A binder for this site on a RelE/ParE family toxin, from a Pseudonocardiaceae type II toxin-antitoxin system, faces a mixed surface. Aliphatic and aromatic side chains lie beside carboxylates, and covering the former risks stripping water from the latter. All structures and binding outcomes described here come from computation, not measurement.

The target sequence is: MLAREWDYYTAPGGGSPVAKELQKVKLSEWEVGRLDALLDLVADGMARPNIDFKYLRDGVSEVLIDGRDRTFRLFYADLGGGPLLLALHFISKKRQVDKRALDLAVKRLREWTKRHS

The starting design, a 76-residue minibinder, is: RREEMLARMTPEQREQFLAFMARMRSFFGDGDDDFPPPDFDPEDFDPNFDFPPEVFDGYMSPTTYRFLAKAIAALQ

Here is the predicted structure of the unmutated complex.
Amino acid sequence: MLAREWDYYTAPGGGSPVAKELQKVKLSEWEVGRLDALLDLVADGMARPNIDFKYLRDGVSEVLIDGRDRTFRLFYADLGGGPLLLALHFISKKRQVDKRALDLAVKRLREWTKRHS
Amino acid sequence: RREEMLARMTPEQREQFLAFMARMRSFFGDGDDDFPPPDFDPEDFDPNFDFPPEVFDGYMSPTTYRFLAKAIAALQ
């Protein structure tokens, strides 16, 4: 399987809210290492469903990054027809999937898809 | 470790890596305050600069480097 490439959801005005979300979290070096392992695993097509990532709904999946003291969630879409993995929403949470966060990721995917069709 | 990685770099690669690290300072919660030096100006950062994969061996994957570099570019 050919390796896939990560990119960021862009807002209609051209900004990247996901990049801001990532910056705001203030990752430690340890947490970057955990993120690195998962990003690479997904991009190489080696991630296992329901083990390394979980499909949620409406084309949106998540990876869970365990940072020891906190958990991060990266919501993304595997767009299927090409090499693109689209990062939709990045949050630090210690609880199960936040329905509001998932709704935002789904909304972002729909907006992005309409603009890139 | 960092010094070993820098030793594998050309001068141009070092400049771009220092620029990347300076930009990433705002992303890290526990980064090294002395590296790059606080007065280093990362104005020449090129998010599309192509590092050979062996330059980052043991530090981060090329996938993750590109992910972070795109984040930096998006916030400029």
């Amino acid at each position: 399987m050919l390796a896939r490439e990560w990119d960021y959801y862009t807002a209609p005005g051209g900004g990247s809210p996901v990049a801001k979300e990532l910056q705001k979290v203030k990752l430690s070096e340890w947490e970057v290492g955990r993120l690195d392992a998962l990003l690479d695993l997904v991009a190489d097509g080696m991630a296992r469903p329901n083990i390394d990532f979980k499909y949620l709904r409406d084309g949106v999946s998540e990876v869970l990054i365990d940072g020891r003291d906190r958990t991060f969630r990266l919501f993304y879409a595997d767009l299927g027809g090409g090499p693109l993995l689209l990062a939709l929403h990045f949050i630090s949470k210690k609880r199960q999937v936040d329905k509001r966060a998932l709704d935002l990721a789904v909304k972002r995917l729909r907006e992005w898809t309409k603009r890139h069709s | 470790r960092r010094e070993e990685m820098l030793a594998r770099m050309t001068p141009e690669q070092r400049e771009q890596f220092l620029a990347f690290m300076a930009r990433m300072r705002s992303f890290f919660g526990d980064g090294d305050d002395d590296f790059p030096p606080p007065d280093f100006d990362p104005e020449d950062f090129d998010p599309n600069f192509d590092f050979p994969p062996e330059v980052f061996d043991g530090y981060m994957s090329p996938t993750t480097y590109r992910f972070l570099a795109k984040a930096i570019a998006a916030l400029q």

Each trial alters the parent, the best design so far.

## Trial 1: position 64

Changing threonine 64 to glycine, in binder helix 3, is predicted to strengthen binding, and the variant becomes the parent. Threonine rests against target Asp36 and hydrogen-bonds to it, whereas glycine bonds through its backbone. Losing the side chain may allow a closer approach, although contacts along binder helix 2 also rearrange.

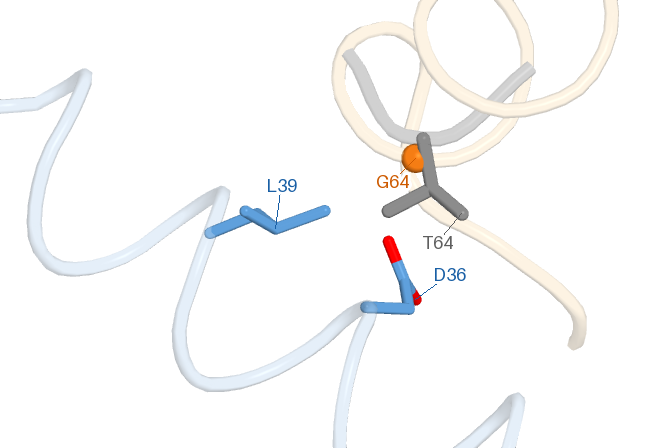
Threonine 64 to glycine, with the old residue gray, the new orange, and target Asp36 and Leu39 blue. These views use one predicted model apiece and draw its polar contacts as dashes; a bond that most other predictions lack is treated as absent in the text.

## Trial 2: positions 34 and 75

With aspartate 34 to glutamine and leucine 75 to phenylalanine, the design is far less likely to bind, by the model. The parent's loop residue Asp34 meets target Glu29, and its Leu75 lies against target Ala19, Lys20 and Gln23. The variant has no reliable placement, and either replacement could be responsible.

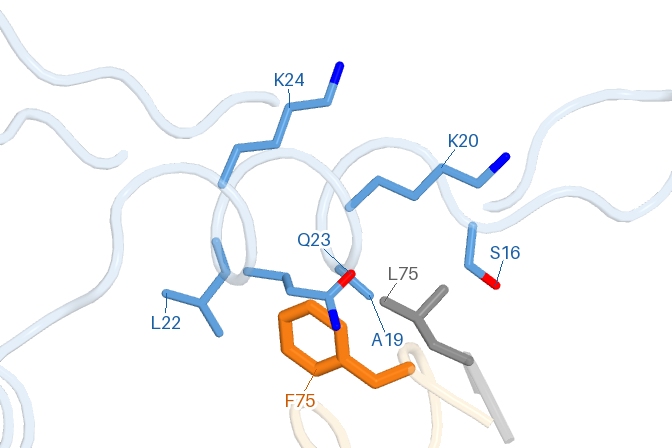
Leucine 75 to phenylalanine, with target Ala19, Lys20 and Gln23.

## Trial 3: positions 27 and 28

Changing phenylalanine 27 to asparagine and phenylalanine 28 to alanine is expected to reduce affinity sharply. These helix 2 rings together cover target Leu22, Gln23, Lys26, Leu27 and Val32. Without them no convincing complex forms, probably because too much nonpolar surface is removed.

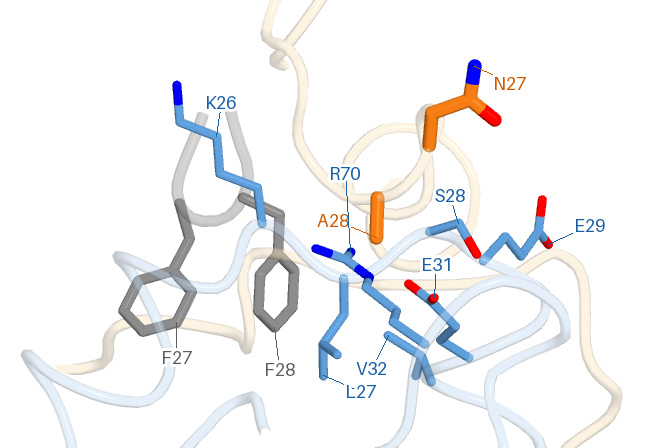
Phenylalanine 27 to asparagine and phenylalanine 28 to alanine, with target Lys26, Leu27 and Val32.

## Trial 4: position 68

Leucine 68 to lysine, in helix 3, is predicted to weaken binding greatly. The leucine only grazes target Leu22 and Val32, yet the variant cannot be placed with confidence. Burying a charge among nonpolar groups is a plausible cost.

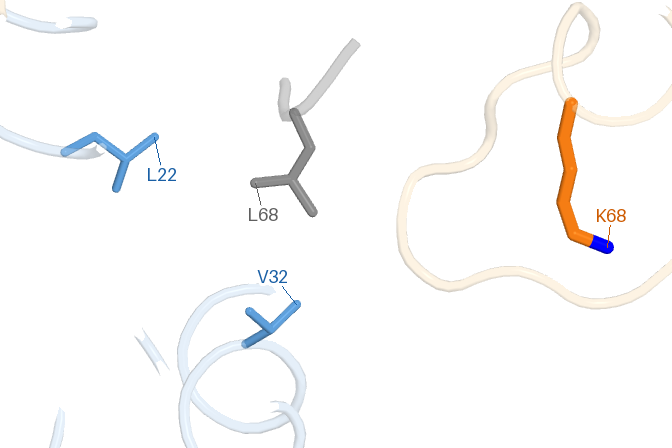
Leucine 68 to lysine, with target Leu22 and Val32.

## Trial 5: positions 24 and 68

Methionine 24 to isoleucine with leucine 68 to tryptophan leaves predicted affinity about the same, so the parent stays. Binder position 24 loses its contact with target Val32, while tryptophan reaches target Leu22, Leu27, Val32 and Leu35 and hydrogen-bonds to Asp36. A large ring apparently fits, though gains and losses may cancel.

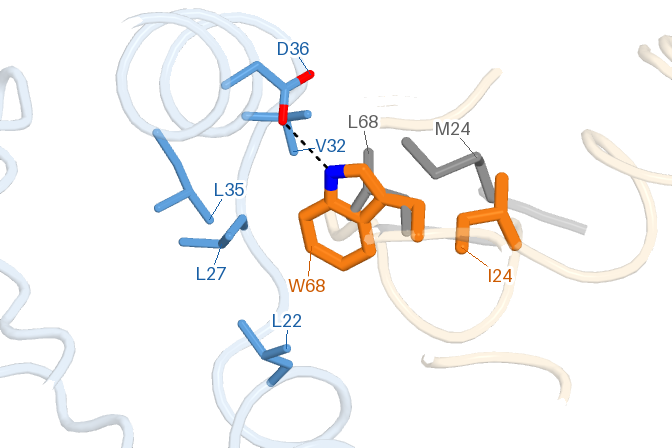
Methionine 24 to isoleucine and leucine 68 to tryptophan, with target Leu22, Val32 and Asp36.

## Trial 6: positions 27 and 63

A design carrying phenylalanine 27 to serine and threonine 63 to asparagine is predicted to bind much more weakly. Serine gives up the ring's contact with target Leu22 and scarcely reaches Gln23. Asparagine keeps the hydrogen bond to target Asp40 but trades Leu39 for Ala43. Reduced nonpolar burial at either position could explain the decline.

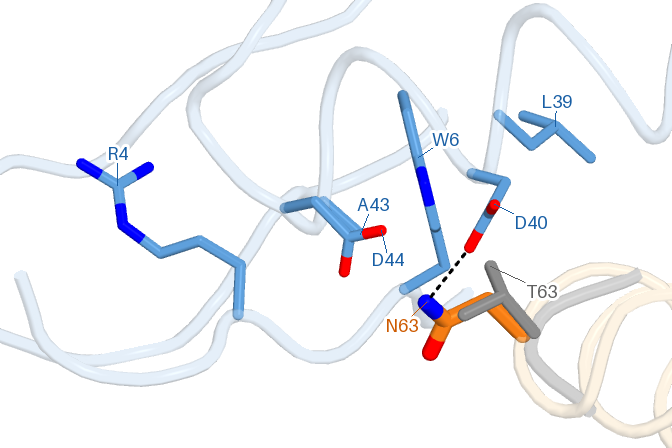
Threonine 63 to asparagine, with target Leu39, Asp40 and Ala43.

## Trial 7: positions 27 and 70

Phenylalanine 27 to tyrosine with lysine 70 to proline makes binding far less likely, by the model. The parent's Lys70 pairs with target Glu5, hydrogen-bonds to the Trp6 backbone and lies along Tyr8. No dependable arrangement remains. Proline may distort helix 3, but a new hydroxyl near target Leu22 could also contribute.

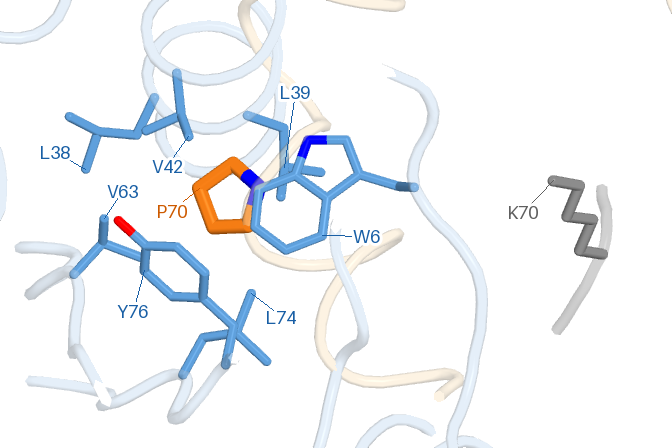
Lysine 70 to proline, with target Trp6, Leu39 and Leu74.

## Trial 8: positions 67 and 68

Together, phenylalanine 67 to methionine and leucine 68 to proline are expected to reduce affinity severely. Binder Phe67 ordinarily sits among target Trp6, Tyr8, Leu39 and Ala87. The variant's placement is uncertain, plausibly because it both loses this ring and gains a helix-breaking residue.

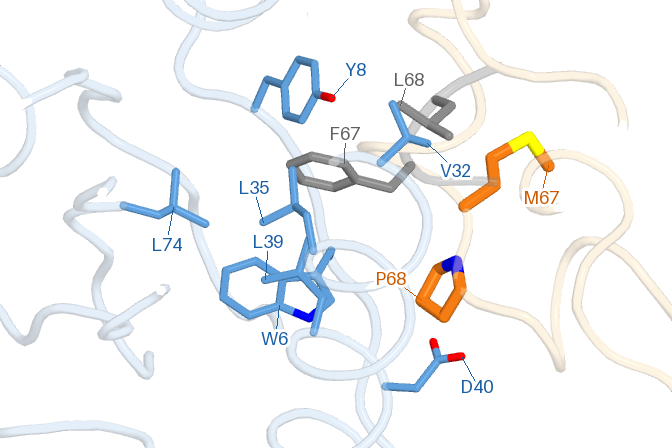
Phenylalanine 67 to methionine and leucine 68 to proline, with target Trp6, Tyr8 and Leu39.

## Trial 9: positions 68 and 74

Leucine 68 to aspartate with alanine 74 to serine is predicted to weaken binding drastically. Both original residues touch the target lightly, Ala74 at target Ser16 and Ala19, and no clear binding mode survives. Charge at position 68 is again a suspect, although serine's effect is not separated.

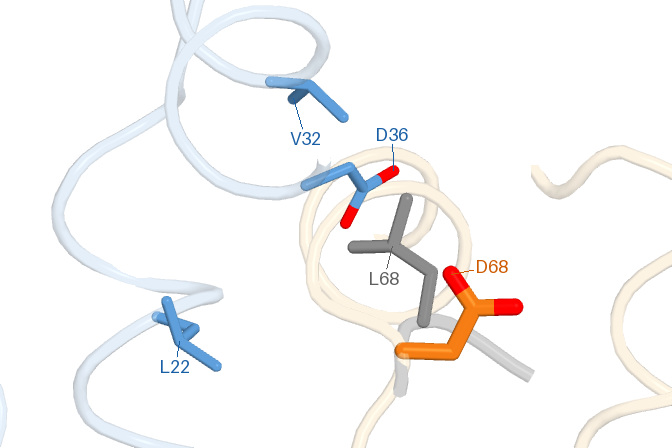
Leucine 68 to aspartate, with target Leu22, Val32 and Asp36.

## Trial 10: position 70

After changing lysine 70 to tyrosine, the design is predicted to bind far more weakly. The model finds no credible complex. Tyrosine lacks the flexible chain and positive charge that seem suited to target Glu5, the Trp6 backbone and Tyr8.

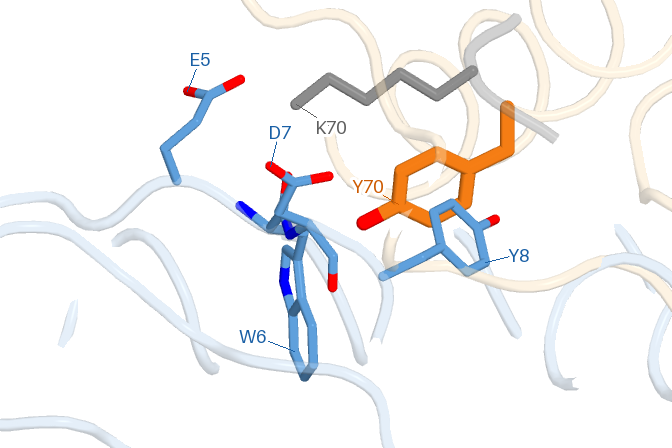
Lysine 70 to tyrosine, with target Glu5, Trp6 and Tyr8.

## Trial 11: position 59

Tyrosine 59 to histidine, in a binder loop, is expected to reduce affinity greatly. The tyrosine hydrogen-bonds to target Glu29, while the variant has no trustworthy placement. That bond alone hardly explains so large an effect.

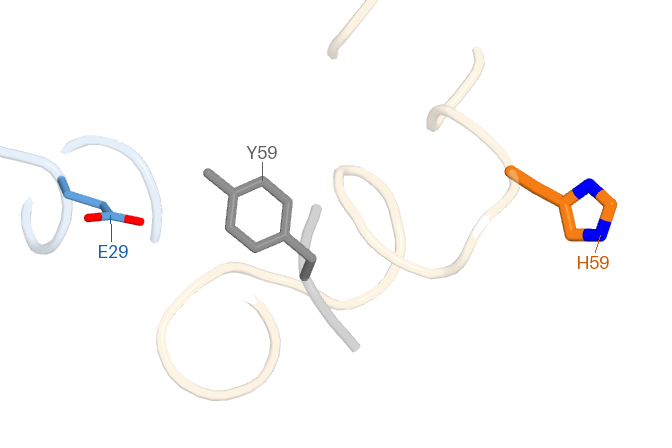
Tyrosine 59 to histidine, with target Glu29.

## Trial 12: position 28

Phenylalanine 28 to aspartate is predicted to weaken binding. The ring covers target Leu22, Lys26, Leu27 and Val32, whereas aspartate merely brushes Lys26 and Leu27. A short carboxylate seems a poor match for this largely nonpolar patch.

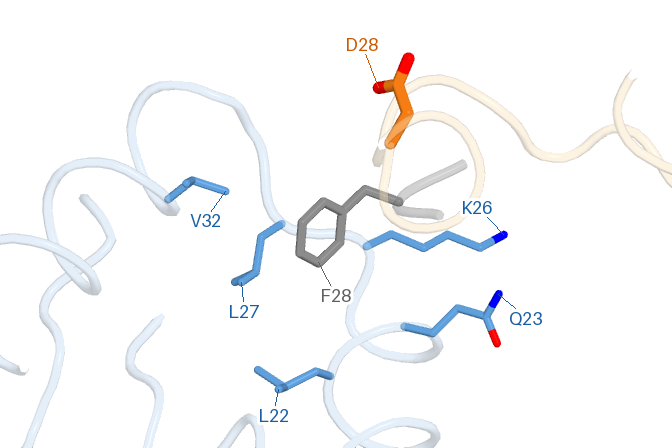
Phenylalanine 28 to aspartate, with target Leu22, Lys26, Leu27 and Val32.

## Trial 13: position 67

Phenylalanine 67 to asparagine leaves the design much less likely to bind, by the model. No well-defined complex emerges, which suggests that a small amide cannot fill the space between target Trp6, Tyr8, Leu39 and Ala87 as the ring does.

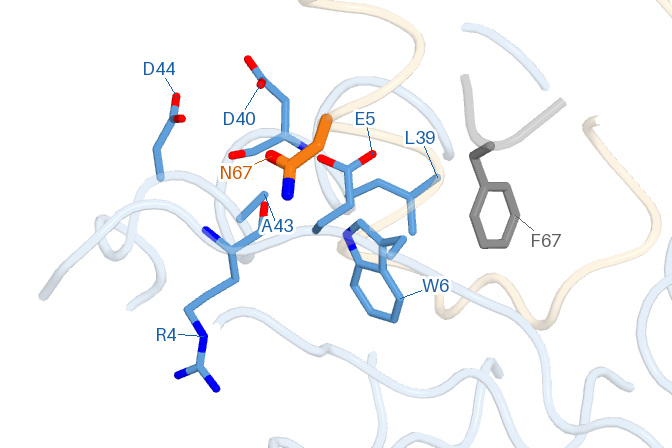
Phenylalanine 67 to asparagine, with target Trp6 and Leu39.

## Trial 14: positions 15 and 30

Glutamate 15 to lysine with aspartate 30 to leucine is expected to enhance affinity, and both are carried forward. Neither original residue holds a lasting target contact, nor does Lys15, but the loop's Leu30 skims target Leu27, Ser28 and Glu29. Target Glu29 gains a salt bridge to binder Arg25 and loses its bond to Tyr59. Removing negative charge may help against this acidic surface, though neither replacement is isolated.

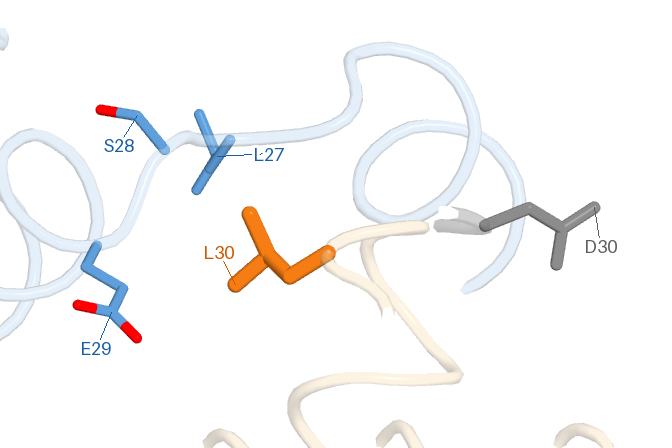
Aspartate 30 to leucine, with target Leu27, Ser28 and Glu29.

## Trial 15: positions 50 and 56

With aspartate 50 to glutamate and phenylalanine 56 to leucine, the design is predicted to bind more tightly and becomes the parent. Neither loop position engages the target steadily, before or after. The salt bridge from binder Lys70 to target Glu5, which comes and goes between models, appears here, but direct contacts do not explain the gain.

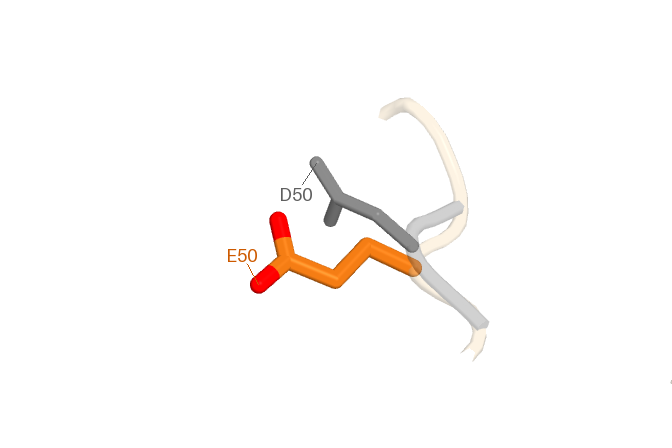
Aspartate 50 to glutamate, with no target residue near enough to draw.

## Trial 16: positions 61 and 66

Serine 61 to alanine with arginine 66 to glycine is predicted to weaken binding severely. Binder Ser61 hydrogen-bonds to target Asp36, and binder Arg66 pairs with target Glu5. Losing the hydroxyl, the charge or both may explain why the variant finds no settled position.

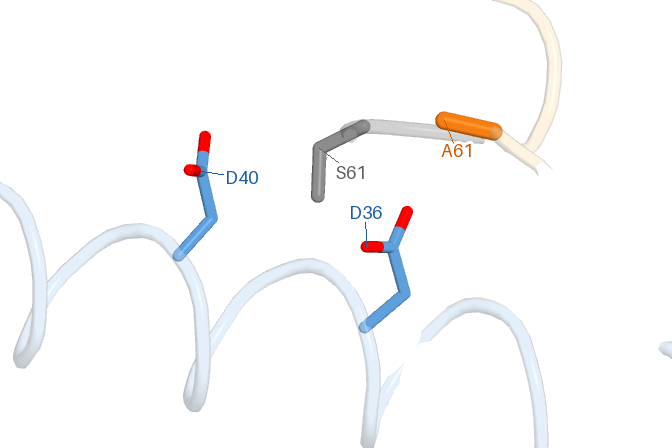
Serine 61 to alanine, with target Asp36 and Asp40.

## Trial 17: positions 27 and 61

Combining phenylalanine 27 to leucine with serine 61 to glutamate is expected to reduce affinity steeply. The complex is no longer reliably modelled. Glutamate may be repelled by target Asp36 and Asp40, while leucine may cover target Leu22 and Gln23 less well.

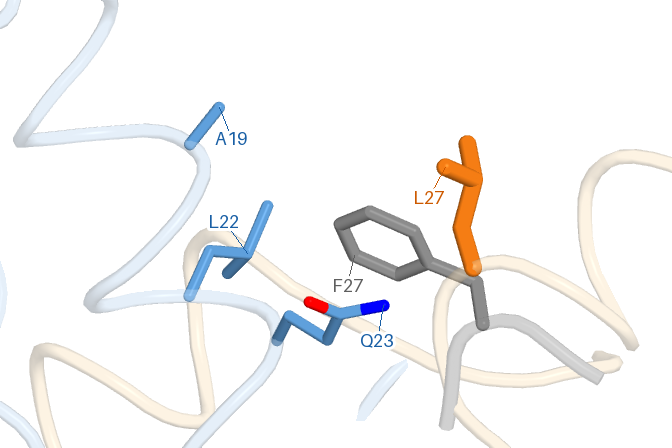
Phenylalanine 27 to leucine, with target Ala19, Leu22 and Gln23.

## Trial 18: position 26

Serine 26 to arginine, in helix 2, leaves predicted binding essentially unchanged and is not kept. Neither side chain holds a persistent target contact. Binder Lys70 loses its salt bridge to target Glu5, apparently at little cost.

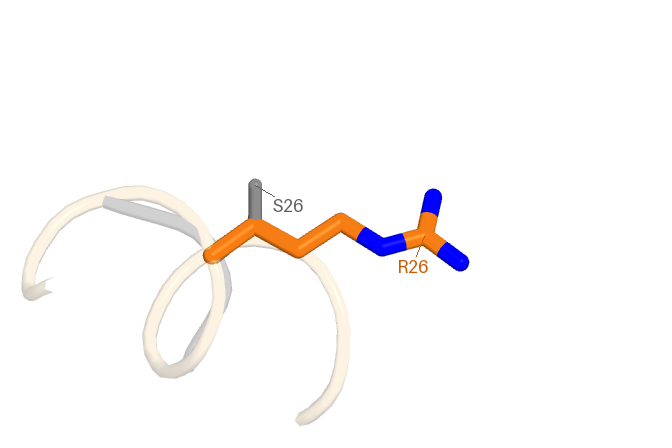
Serine 26 to arginine, with no target residue near enough to draw.

## The resulting design

The best design comes from trial 15 and is predicted to bind far more tightly than the start. It carries threonine 64 to glycine, glutamate 15 to lysine, aspartate 30 to leucine, aspartate 50 to glutamate and phenylalanine 56 to leucine.

Its sequence is: RREEMLARMTPEQRKQFLAFMARMRSFFGLGDDDFPPPDFDPEDFDPNFEFPPEVLDGYMSPTGYRFLAKAIAALQ

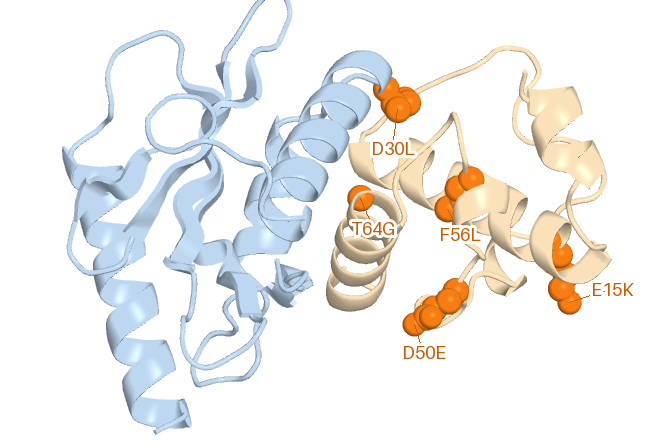
The final complex, with the target pale blue, the binder pale orange and the altered side chains as orange spheres.

The predictions favor large nonpolar side chains at two patches: binder Phe67 against target Trp6, Tyr8 and Leu39, and binder Phe27 and Phe28 around target Leu22. Single replacements support Phe28 and Phe67, while the evidence for Phe27, and for Leu75 beside target Ala19, comes from paired replacements.

Around these patches, the predictions favor partners for the target's acids. Binder Ser61, Thr63 and the backbone of Gly64 hydrogen-bond to target Asp36 or Asp40, binder Arg66 and Lys70 face target Glu5, and binder Arg25 meets target Glu29. Tyrosine is preferred to histidine at binder position 59, for unclear reasons. The model disfavors small polar residues in place of the interface rings, charge at position 68, tyrosine at position 70 and, less certainly, proline within helix 3.